# Fitting a helical minibinder to a chemoreceptor zinc-binding domain

A surface that mixes greasy side chains, exposed backbone and charged groups poses an awkward chemical problem. A binder gains by covering the hydrophobic parts, but pays for every polar group it takes out of water without supplying a new partner. The target here, a chemoreceptor zinc-binding domain-containing protein from the Bacteroidota/Chlorobiota group, presented such a surface across its helices and an adjoining loop.

Target sequence: MVTKEAIDAALSAHAQWKKRLQDAATNGQSDFEVEIVKKDNECQFGKWLSSLSQEEKNSEDYQKIKTVHAEFHTIAGEILKLAISGQKTDAMKMLEFGGQYGVSTGKLVLALNSWKSKL

Starting minibinder, 73 residues: NPSDREIRRGARFAIAVIRTALELALSGAITDEDAIDYAEFYYGSFRRKYGENRYARSVRREARRAIRAIRAR

Backbone model:
């Protein structure tokens, strides 16, 4: 069942990724694994999305969220990969102003808030 | 060099995220610290990419408004 509480939990949880990725780029290492981070179905919100009924999954709101959430995880995984492979400058560029992290995060935040407003 | 249309679209995106972050903090969905970080990040992101111009002033005004609203409570 789609609830405001589940969406708020997603907003809260995904806000933490900027620091995690910045730390990974700074340290050149991370406890998070690239192949897990890049998947949109390993985080708690991704598991929740997978648990929704087929009727709920047919909605335009779900389809939009599925897309932007997957894009976010793809970008986060790319940054993490750059960070732990010694490509600190490239990782930081994706995290800095105008980089892909900000674009994907902004899209996700706006889409989640839009979905929440319809509940 | 980005067109005026592209710069305007970027400003609209930054402002939308900043306003949403304020709304989320006021409703308790994200922390005040996270919302202030969003406001600073998206204004900084816009200014770094497009420089100082009338759109940058609009984004800055929205970021400052959001931060002040959060800090006033």

All structures were generated by a model and all binding effects were predicted from those interfaces, so nothing was measured. Each trial made replacements in the template, meaning the best design up to that point.

## Trial 1: E23S

According to the prediction, E23S made the binder little better or worse at holding the target. Glu23, on the binder's first helix, had only grazed target Asn113, and the shorter serine found no steady partner. Binder Ser45 also lost its hydrogen bond to the backbone of target Gly98, at no evident cost. The starting design remained the template.

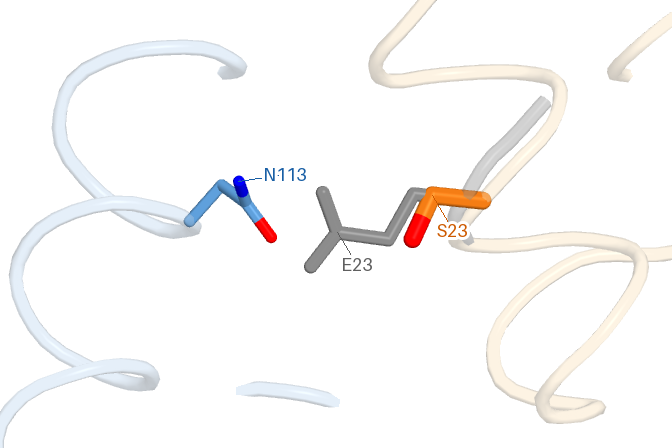
E23S beside target Asn113, with the old side chain gray, the new one orange and the target residue blue. Throughout, dashed lines are the polar contacts of just the one model drawn; the description keeps to bonds found in a majority of the models.

## Trial 2: Y38I and E40P

Swapped into the template, Y38I and E40P severely impaired predicted binding. On the binder's second helix, Tyr38 had rested against target Thr105 and Val109, while Glu40 brushed target Phe97. The variant could not be placed reliably. Isoleucine lacks the ring's reach and proline disrupts helical hydrogen bonding, so either could have been responsible.

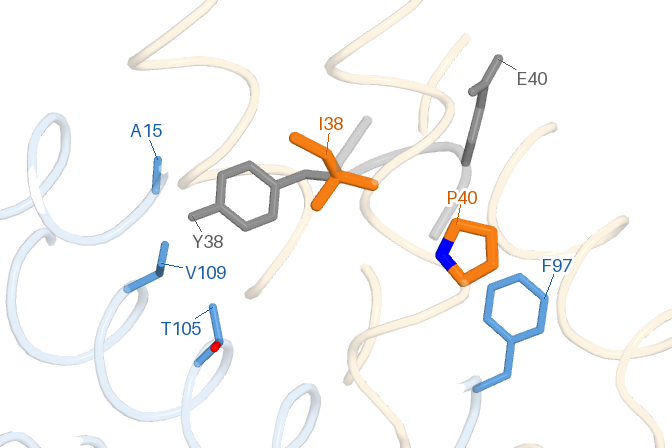
Y38I and E40P laid onto the earlier pose, with target Ala15, Phe97, Thr105 and Val109.

## Trial 3: Y42I and S45D

Y42I with S45D made modelled binding far weaker, leaving no dependable pose. Tyr42, on the binder's second helix, had lain against target Gly102 and Gly106 and hydrogen-bonded to their backbone. Binder Ser45 had touched target Phe97 and bonded to the Gly98 backbone. Glycines leave room for a flat ring to approach a helix closely, a fit isoleucine probably could not reproduce, although the two replacements were not separated.

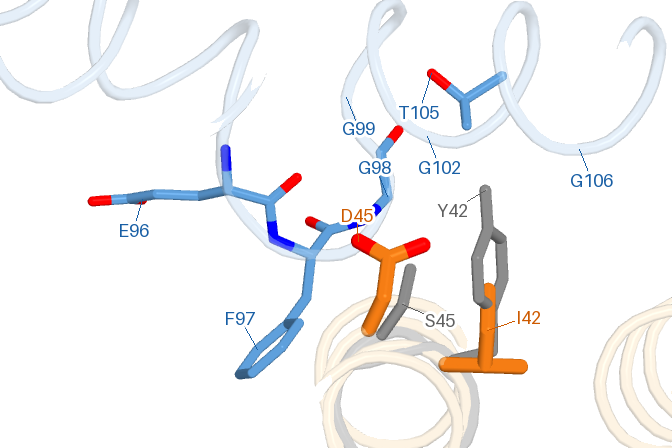
Y42I and S45D laid onto the earlier pose, near target Phe97, Gly98, Gly102 and Gly106.

## Trial 4: R48K

The R48K replacement seemed to help in the prediction. Arg48, on the binder's second helix, had leaned on Phe97 in the target's loop. Lysine kept that contact and added a salt bridge to target Glu96 and a hydrogen bond to the Phe97 backbone. Its compact charged tip may have fitted the loop more readily. This variant became the template.

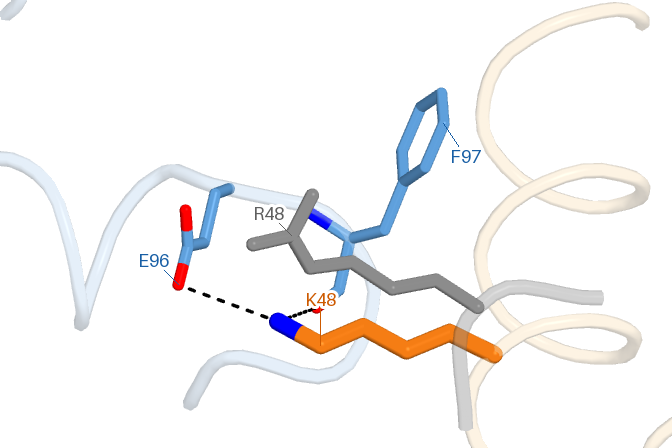
R48K beside target Glu96 and Phe97.

## Trial 5: A16L and K48R

A16L with K48R amounted to a roughly neutral change in computed binding. On the binder's first helix, Leu16 met target Leu110 just as alanine had. The restored Arg48 lacked lysine's backbone hydrogen bond, but touched target Phe97 and this time paired with Glu96, so that salt bridge was not unique to lysine. The template kept Ala16 and Lys48.

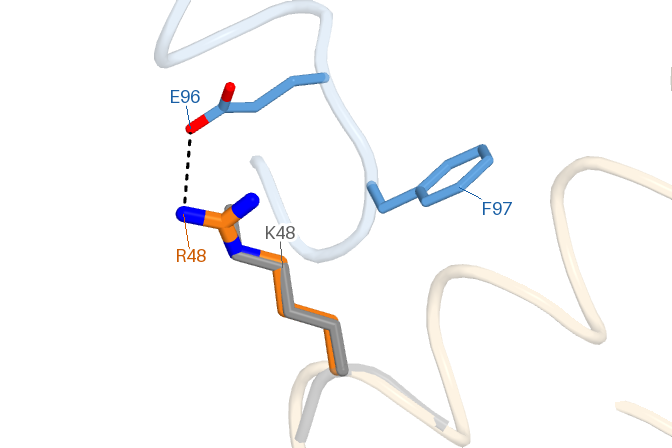
K48R beside target Glu96 and Phe97.

## Trial 6: D34N and D37Y

For the D34N and D37Y variant, binding was predicted to persist essentially unchanged. On the binder's second helix, position 34 skimmed target Ala15 with either side chain. Tyr37 exchanged aspartate's salt bridge to target Lys18 for packing against it, while binder Phe41 lost touch with that lysine. The new packing may have offset the losses. Neither replacement was kept.

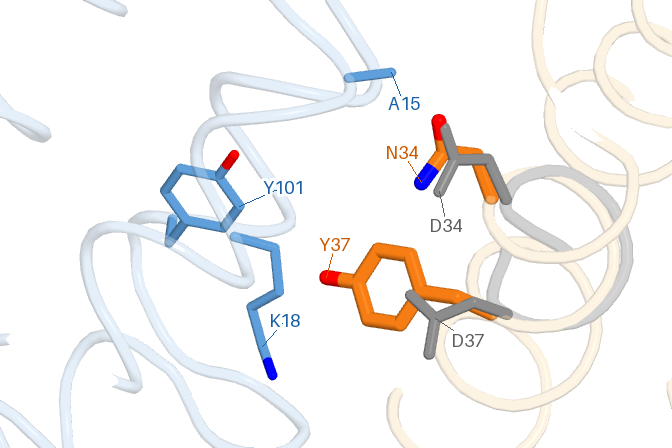
D37Y and D34N with target Ala15, Lys18 and Tyr101.

## Trial 7: N1S and G44L

According to the prediction, N1S with G44L made the binder better at holding the target. The binder's first residue had no steady contact before or after. On its second helix, Gly44 had scarcely reached target Phe97, whereas leucine settled against the ring. Added hydrophobic burial and leucine's greater helix preference offered plausible explanations, though G44L was never tried alone. Both replacements joined Lys48 in the template.

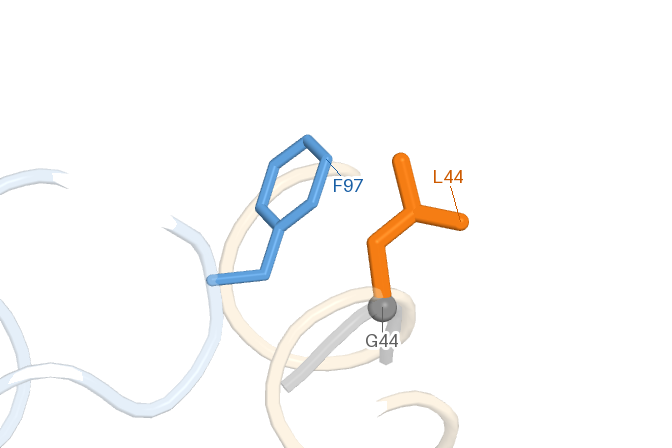
G44L beside target Phe97.

## Trial 8: R9E and E23K

Introduced into the template, R9E and E23K greatly impaired predicted binding and were discarded. Both lay on the binder's first helix, where position 9 had no steady target contact and position 23 only grazed target Asn113, before and after. Binder Tyr38 even gained a contact with target Ala15. The contacts did not explain the loss.

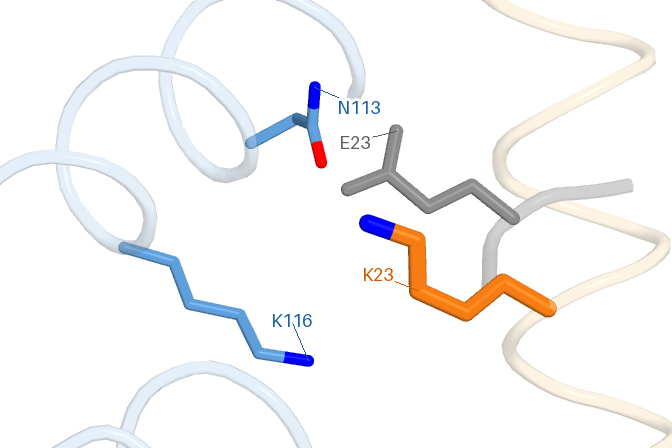
E23K with target Asn113 and Lys116.

## Trial 9: Y38E

Y38E made computed binding much weaker. Glutamate gave up the ring's packing against target Thr105 and Val109 for a salt bridge to target Lys18, and the pose shifted. Binder Val17 left target Gly106 and Leu110, while binder Ala14 reached target Phe97. Binder Thr20 met target Leu11 and traded packing for a hydrogen bond at Asn113. These new contacts apparently could not substitute for the seating that tyrosine provided.

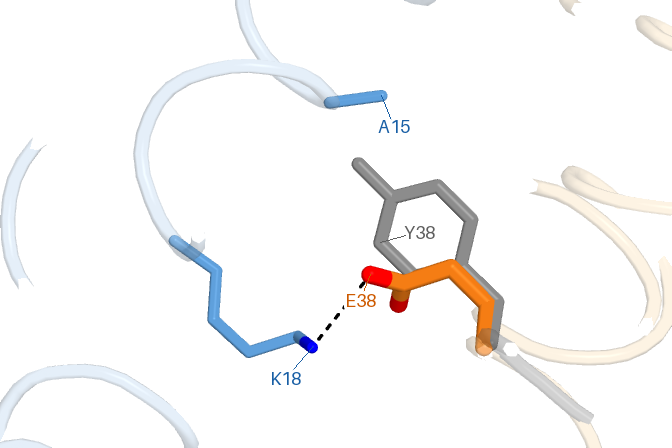
Y38E with target Ala15 and Lys18, the old binder laid onto the new pose.

## Trial 10: E23K and A66V

E23K with A66V seemed to do little to predicted binding. Binder Lys23 brushed target Asn113 as glutamate had, and position 66, on the binder's third helix, made no lasting target contact as alanine or valine. The template stayed as it was.

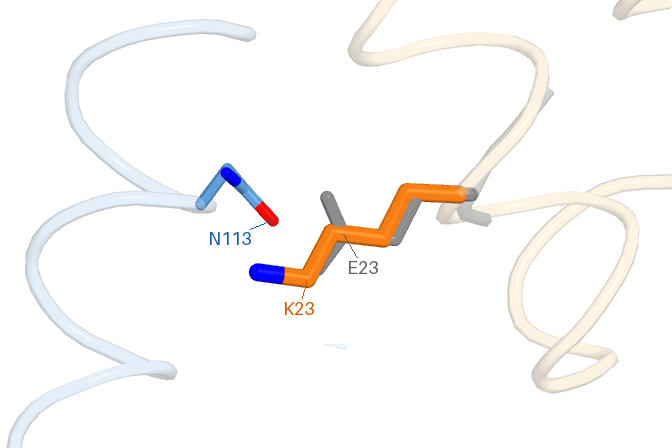
E23K beside target Asn113.

## Trial 11: F41W and S45D

F41W with S45D was, in the model, a nearly neutral change and was not adopted. On the binder's second helix, Trp41 kept phenylalanine's contacts with target Glu96, Phe97 and Gly102, but not Lys18. Asp45 preserved serine's contacts with target Phe97 and Gly98. Binder Lys49 reached target Gly98, while binder Asp37 and Lys48 lost their salt bridges.

A second kind of aromatic ring thus appeared acceptable at position 41. The tolerance of Asp45 here also cast suspicion on Y42I in trial 3.

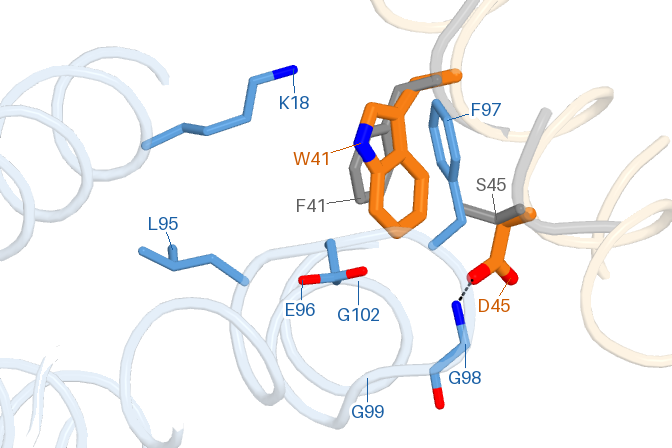
F41W and S45D near target Lys18, Glu96, Phe97, Gly98 and Gly102.

## Trial 12: E23K

For E23K alone, predicted binding persisted at about the same level, and the template kept Glu23. Either side chain merely skimmed target Asn113. The loss in trial 8 therefore pointed to R9E, by itself or in combination with E23K. Longer-range electrostatics or helix stability might have been involved, but neither was demonstrated.

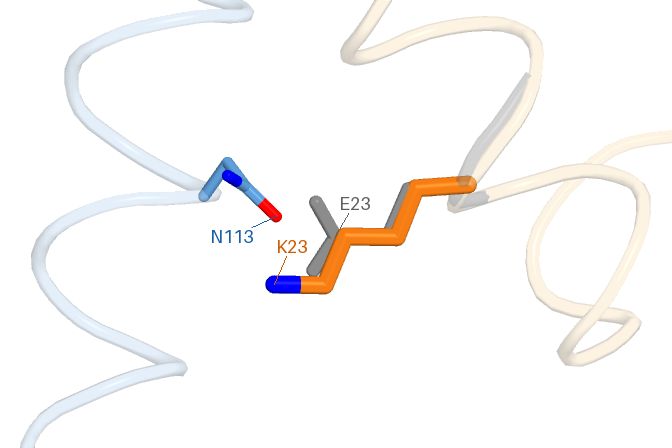
E23K next to target Asn113.

## Trial 13: F13N and E23N

According to the prediction, F13N with E23N made the binder far worse at holding the target. Phe13, on the binder's first helix, had covered target Gly106, Lys107 and Leu110, whereas Glu23 hardly met Asn113. No reliable pose emerged. Since position 23 had tolerated other replacements, the likelier cause was exchanging a broad hydrophobic ring for a small polar amide.

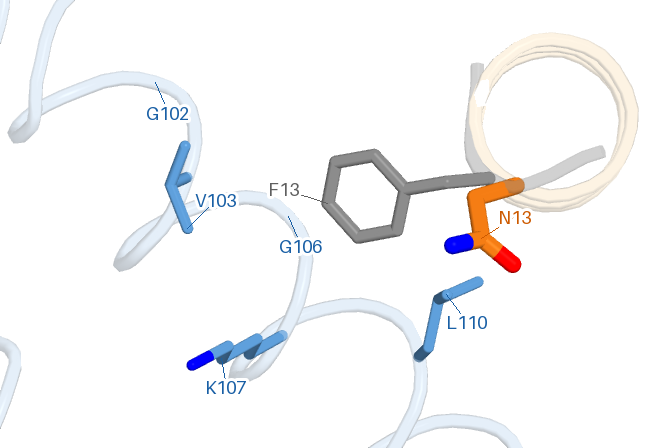
F13N laid onto the earlier pose, near target Gly106, Lys107 and Leu110.

## Trial 14: F13Q and E23S

Placed in the template, F13Q and E23S sharply impaired modelled binding, again leaving the binder's placement uncertain. Glutamine is longer than asparagine, but its amide was probably still a poor cover for target Gly106, Leu110 and the hydrocarbon stem of Lys107. E23S had been neutral in the starting design, which strengthened the case that binder Phe13 mattered.

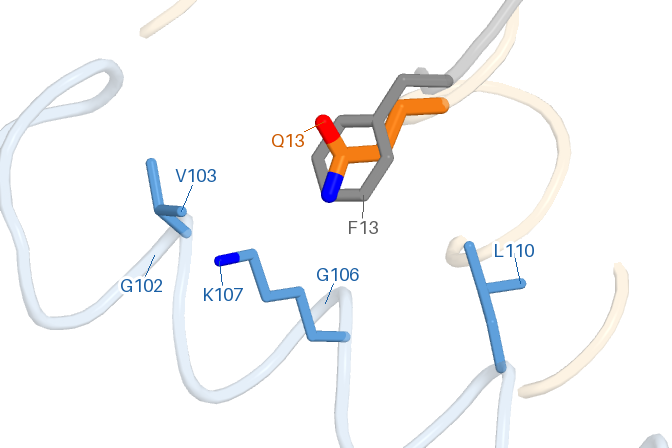
F13Q near target Gly106, Lys107 and Leu110.

## Trial 15: E23D and F41V

E23D with F41V made predicted binding much weaker. Binder Asp23 lost a marginal contact with target Asn113. Binder Phe41 had spanned target Lys18, Glu96, Phe97 and Gly102, but valine reached only Phe97. A short, branched side chain probably could not bridge the target's helices and loop, although a contribution from E23D was not excluded.

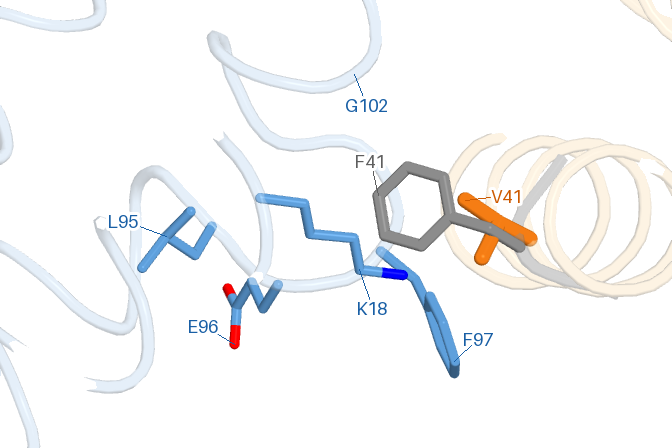
F41V with target Lys18, Leu95, Glu96, Phe97 and Gly102.

## Trial 16: S45K

The S45K replacement seemed to hurt badly in the prediction, and no trustworthy pose was found. Binder Ser45 had sat against target Phe97, hydrogen-bonded to the Gly98 backbone. Aspartate had kept both contacts in trial 11, so lysine's length or positive charge was the probable obstacle at this close approach to the loop.

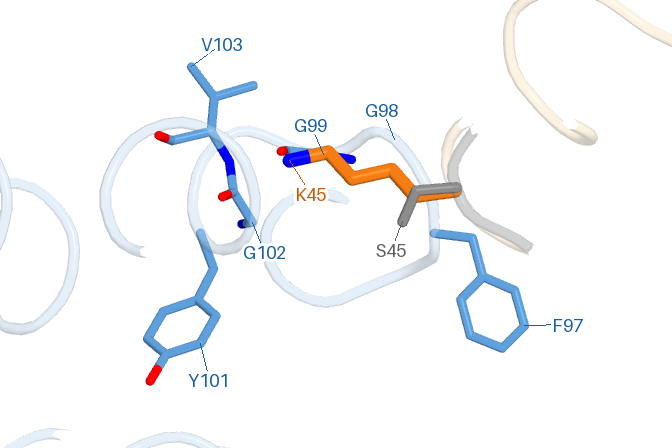
S45K laid onto the earlier pose, near target Phe97, Gly98, Gly99 and Gly102.

## Trial 17: A29S

A29S came out as a roughly neutral change in computed binding. Ala29, in the loop between the binder's first two helices, had rested on target Asp8. Serine hydrogen-bonded to target Asp8 and Lys116, while binder Thr20 lost contact with target Val109. Such bonds compete with water, which may explain why they brought no clear gain. The template retained alanine.

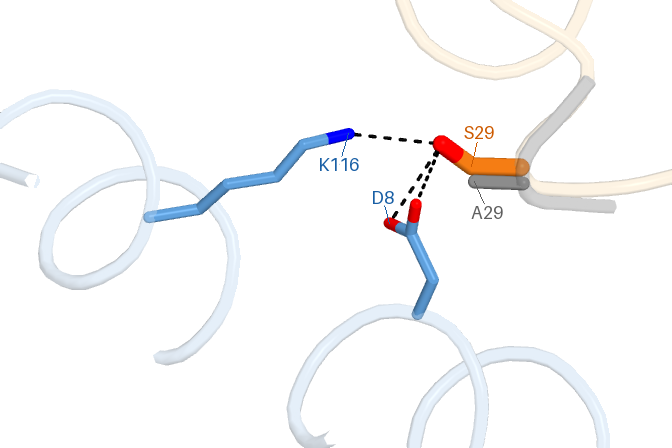
A29S with target Asp8 and Lys116.

## Trial 18: F13L and Y42R

For the F13L and Y42R variant, binding was expected to deteriorate severely, and the model settled on no convincing pose. The binder lost both rings that had met target Gly106. Leucine remained hydrophobic but offered less flat surface toward target Lys107 and Leu110, and arginine brought a flexible, charged group where tyrosine had fitted the Gly102 and Gly106 backbone. Their separate effects were unknown.

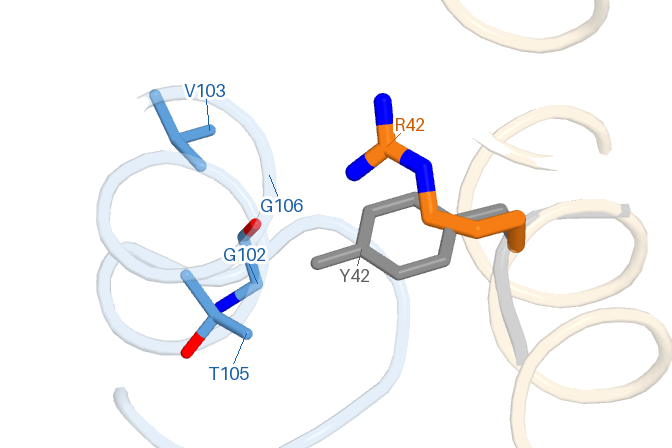
Y42R laid onto the earlier pose, with target Gly102, Val103, Thr105 and Gly106.

## Trial 19: F41Q and K48F

According to the prediction, F41Q with K48F made the binder worse at holding the target. Binder Gln41 hydrogen-bonded to target Lys18 and still touched Phe97, but no longer met Glu96 or Gly102. Binder Phe48 stayed against target Phe97 but could not form lysine's salt bridge to Glu96. Lost packing, lost charge pairing or both could have accounted for the decline, and neither replacement was kept.

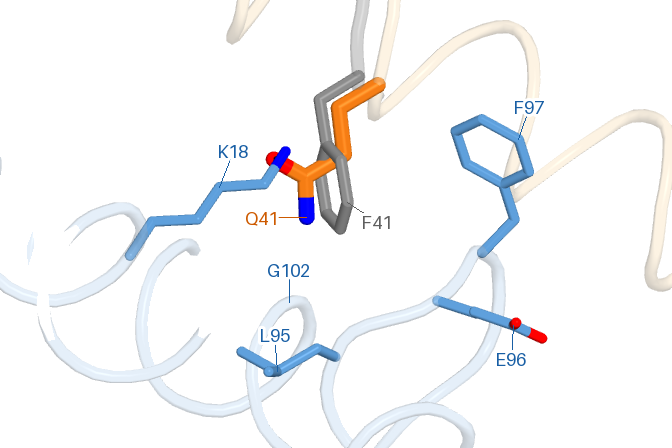
F41Q with target Lys18, Leu95, Glu96, Phe97 and Gly102.

## The final design

The best design was the template from trial 7, carrying N1S, G44L and R48K. It was predicted to bind better than the starting design, with a confidently modelled interface.

Final sequence: SPSDREIRRGARFAIAVIRTALELALSGAITDEDAIDYAEFYYLSFRKKYGENRYARSVRREARRAIRAIRAR

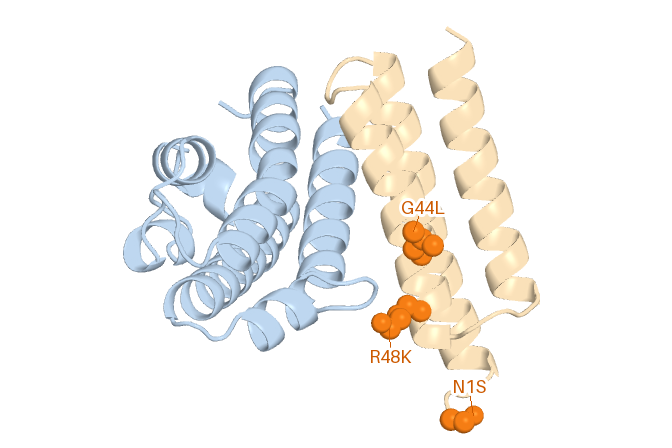
The whole final complex, with the target pale blue, the binder pale orange and side chains that differ from the start as orange spheres.

## What this target wants from a binder

The predictions favored aromatic side chains at the heart of the interface: binder Phe13 over target Gly106 and Leu110, Tyr38 against target Thr105 and Val109, and Tyr42 hydrogen-bonded to the target backbone at Gly102 and Gly106. Binder position 41 appeared to need a broad ring, phenylalanine or perhaps tryptophan, between the target's loop and Gly102. Among these, only Tyr38 was tested alone.

Around target Phe97, the favored binder residues were a hydrophobic leucine at 44, a short polar side chain at 45 and a lysine at 48 within reach of target Glu96. Binder positions 16, 23, 29, 34, 37 and 66 accepted some replacements without clear benefit.

The predictions argued against exchanging the central rings for smaller or polar groups, even when a new salt bridge or hydrogen bond resulted, and against lysine at binder position 45. With less certainty, they also warned against proline within the second helix and against reversing the charge of binder Arg9.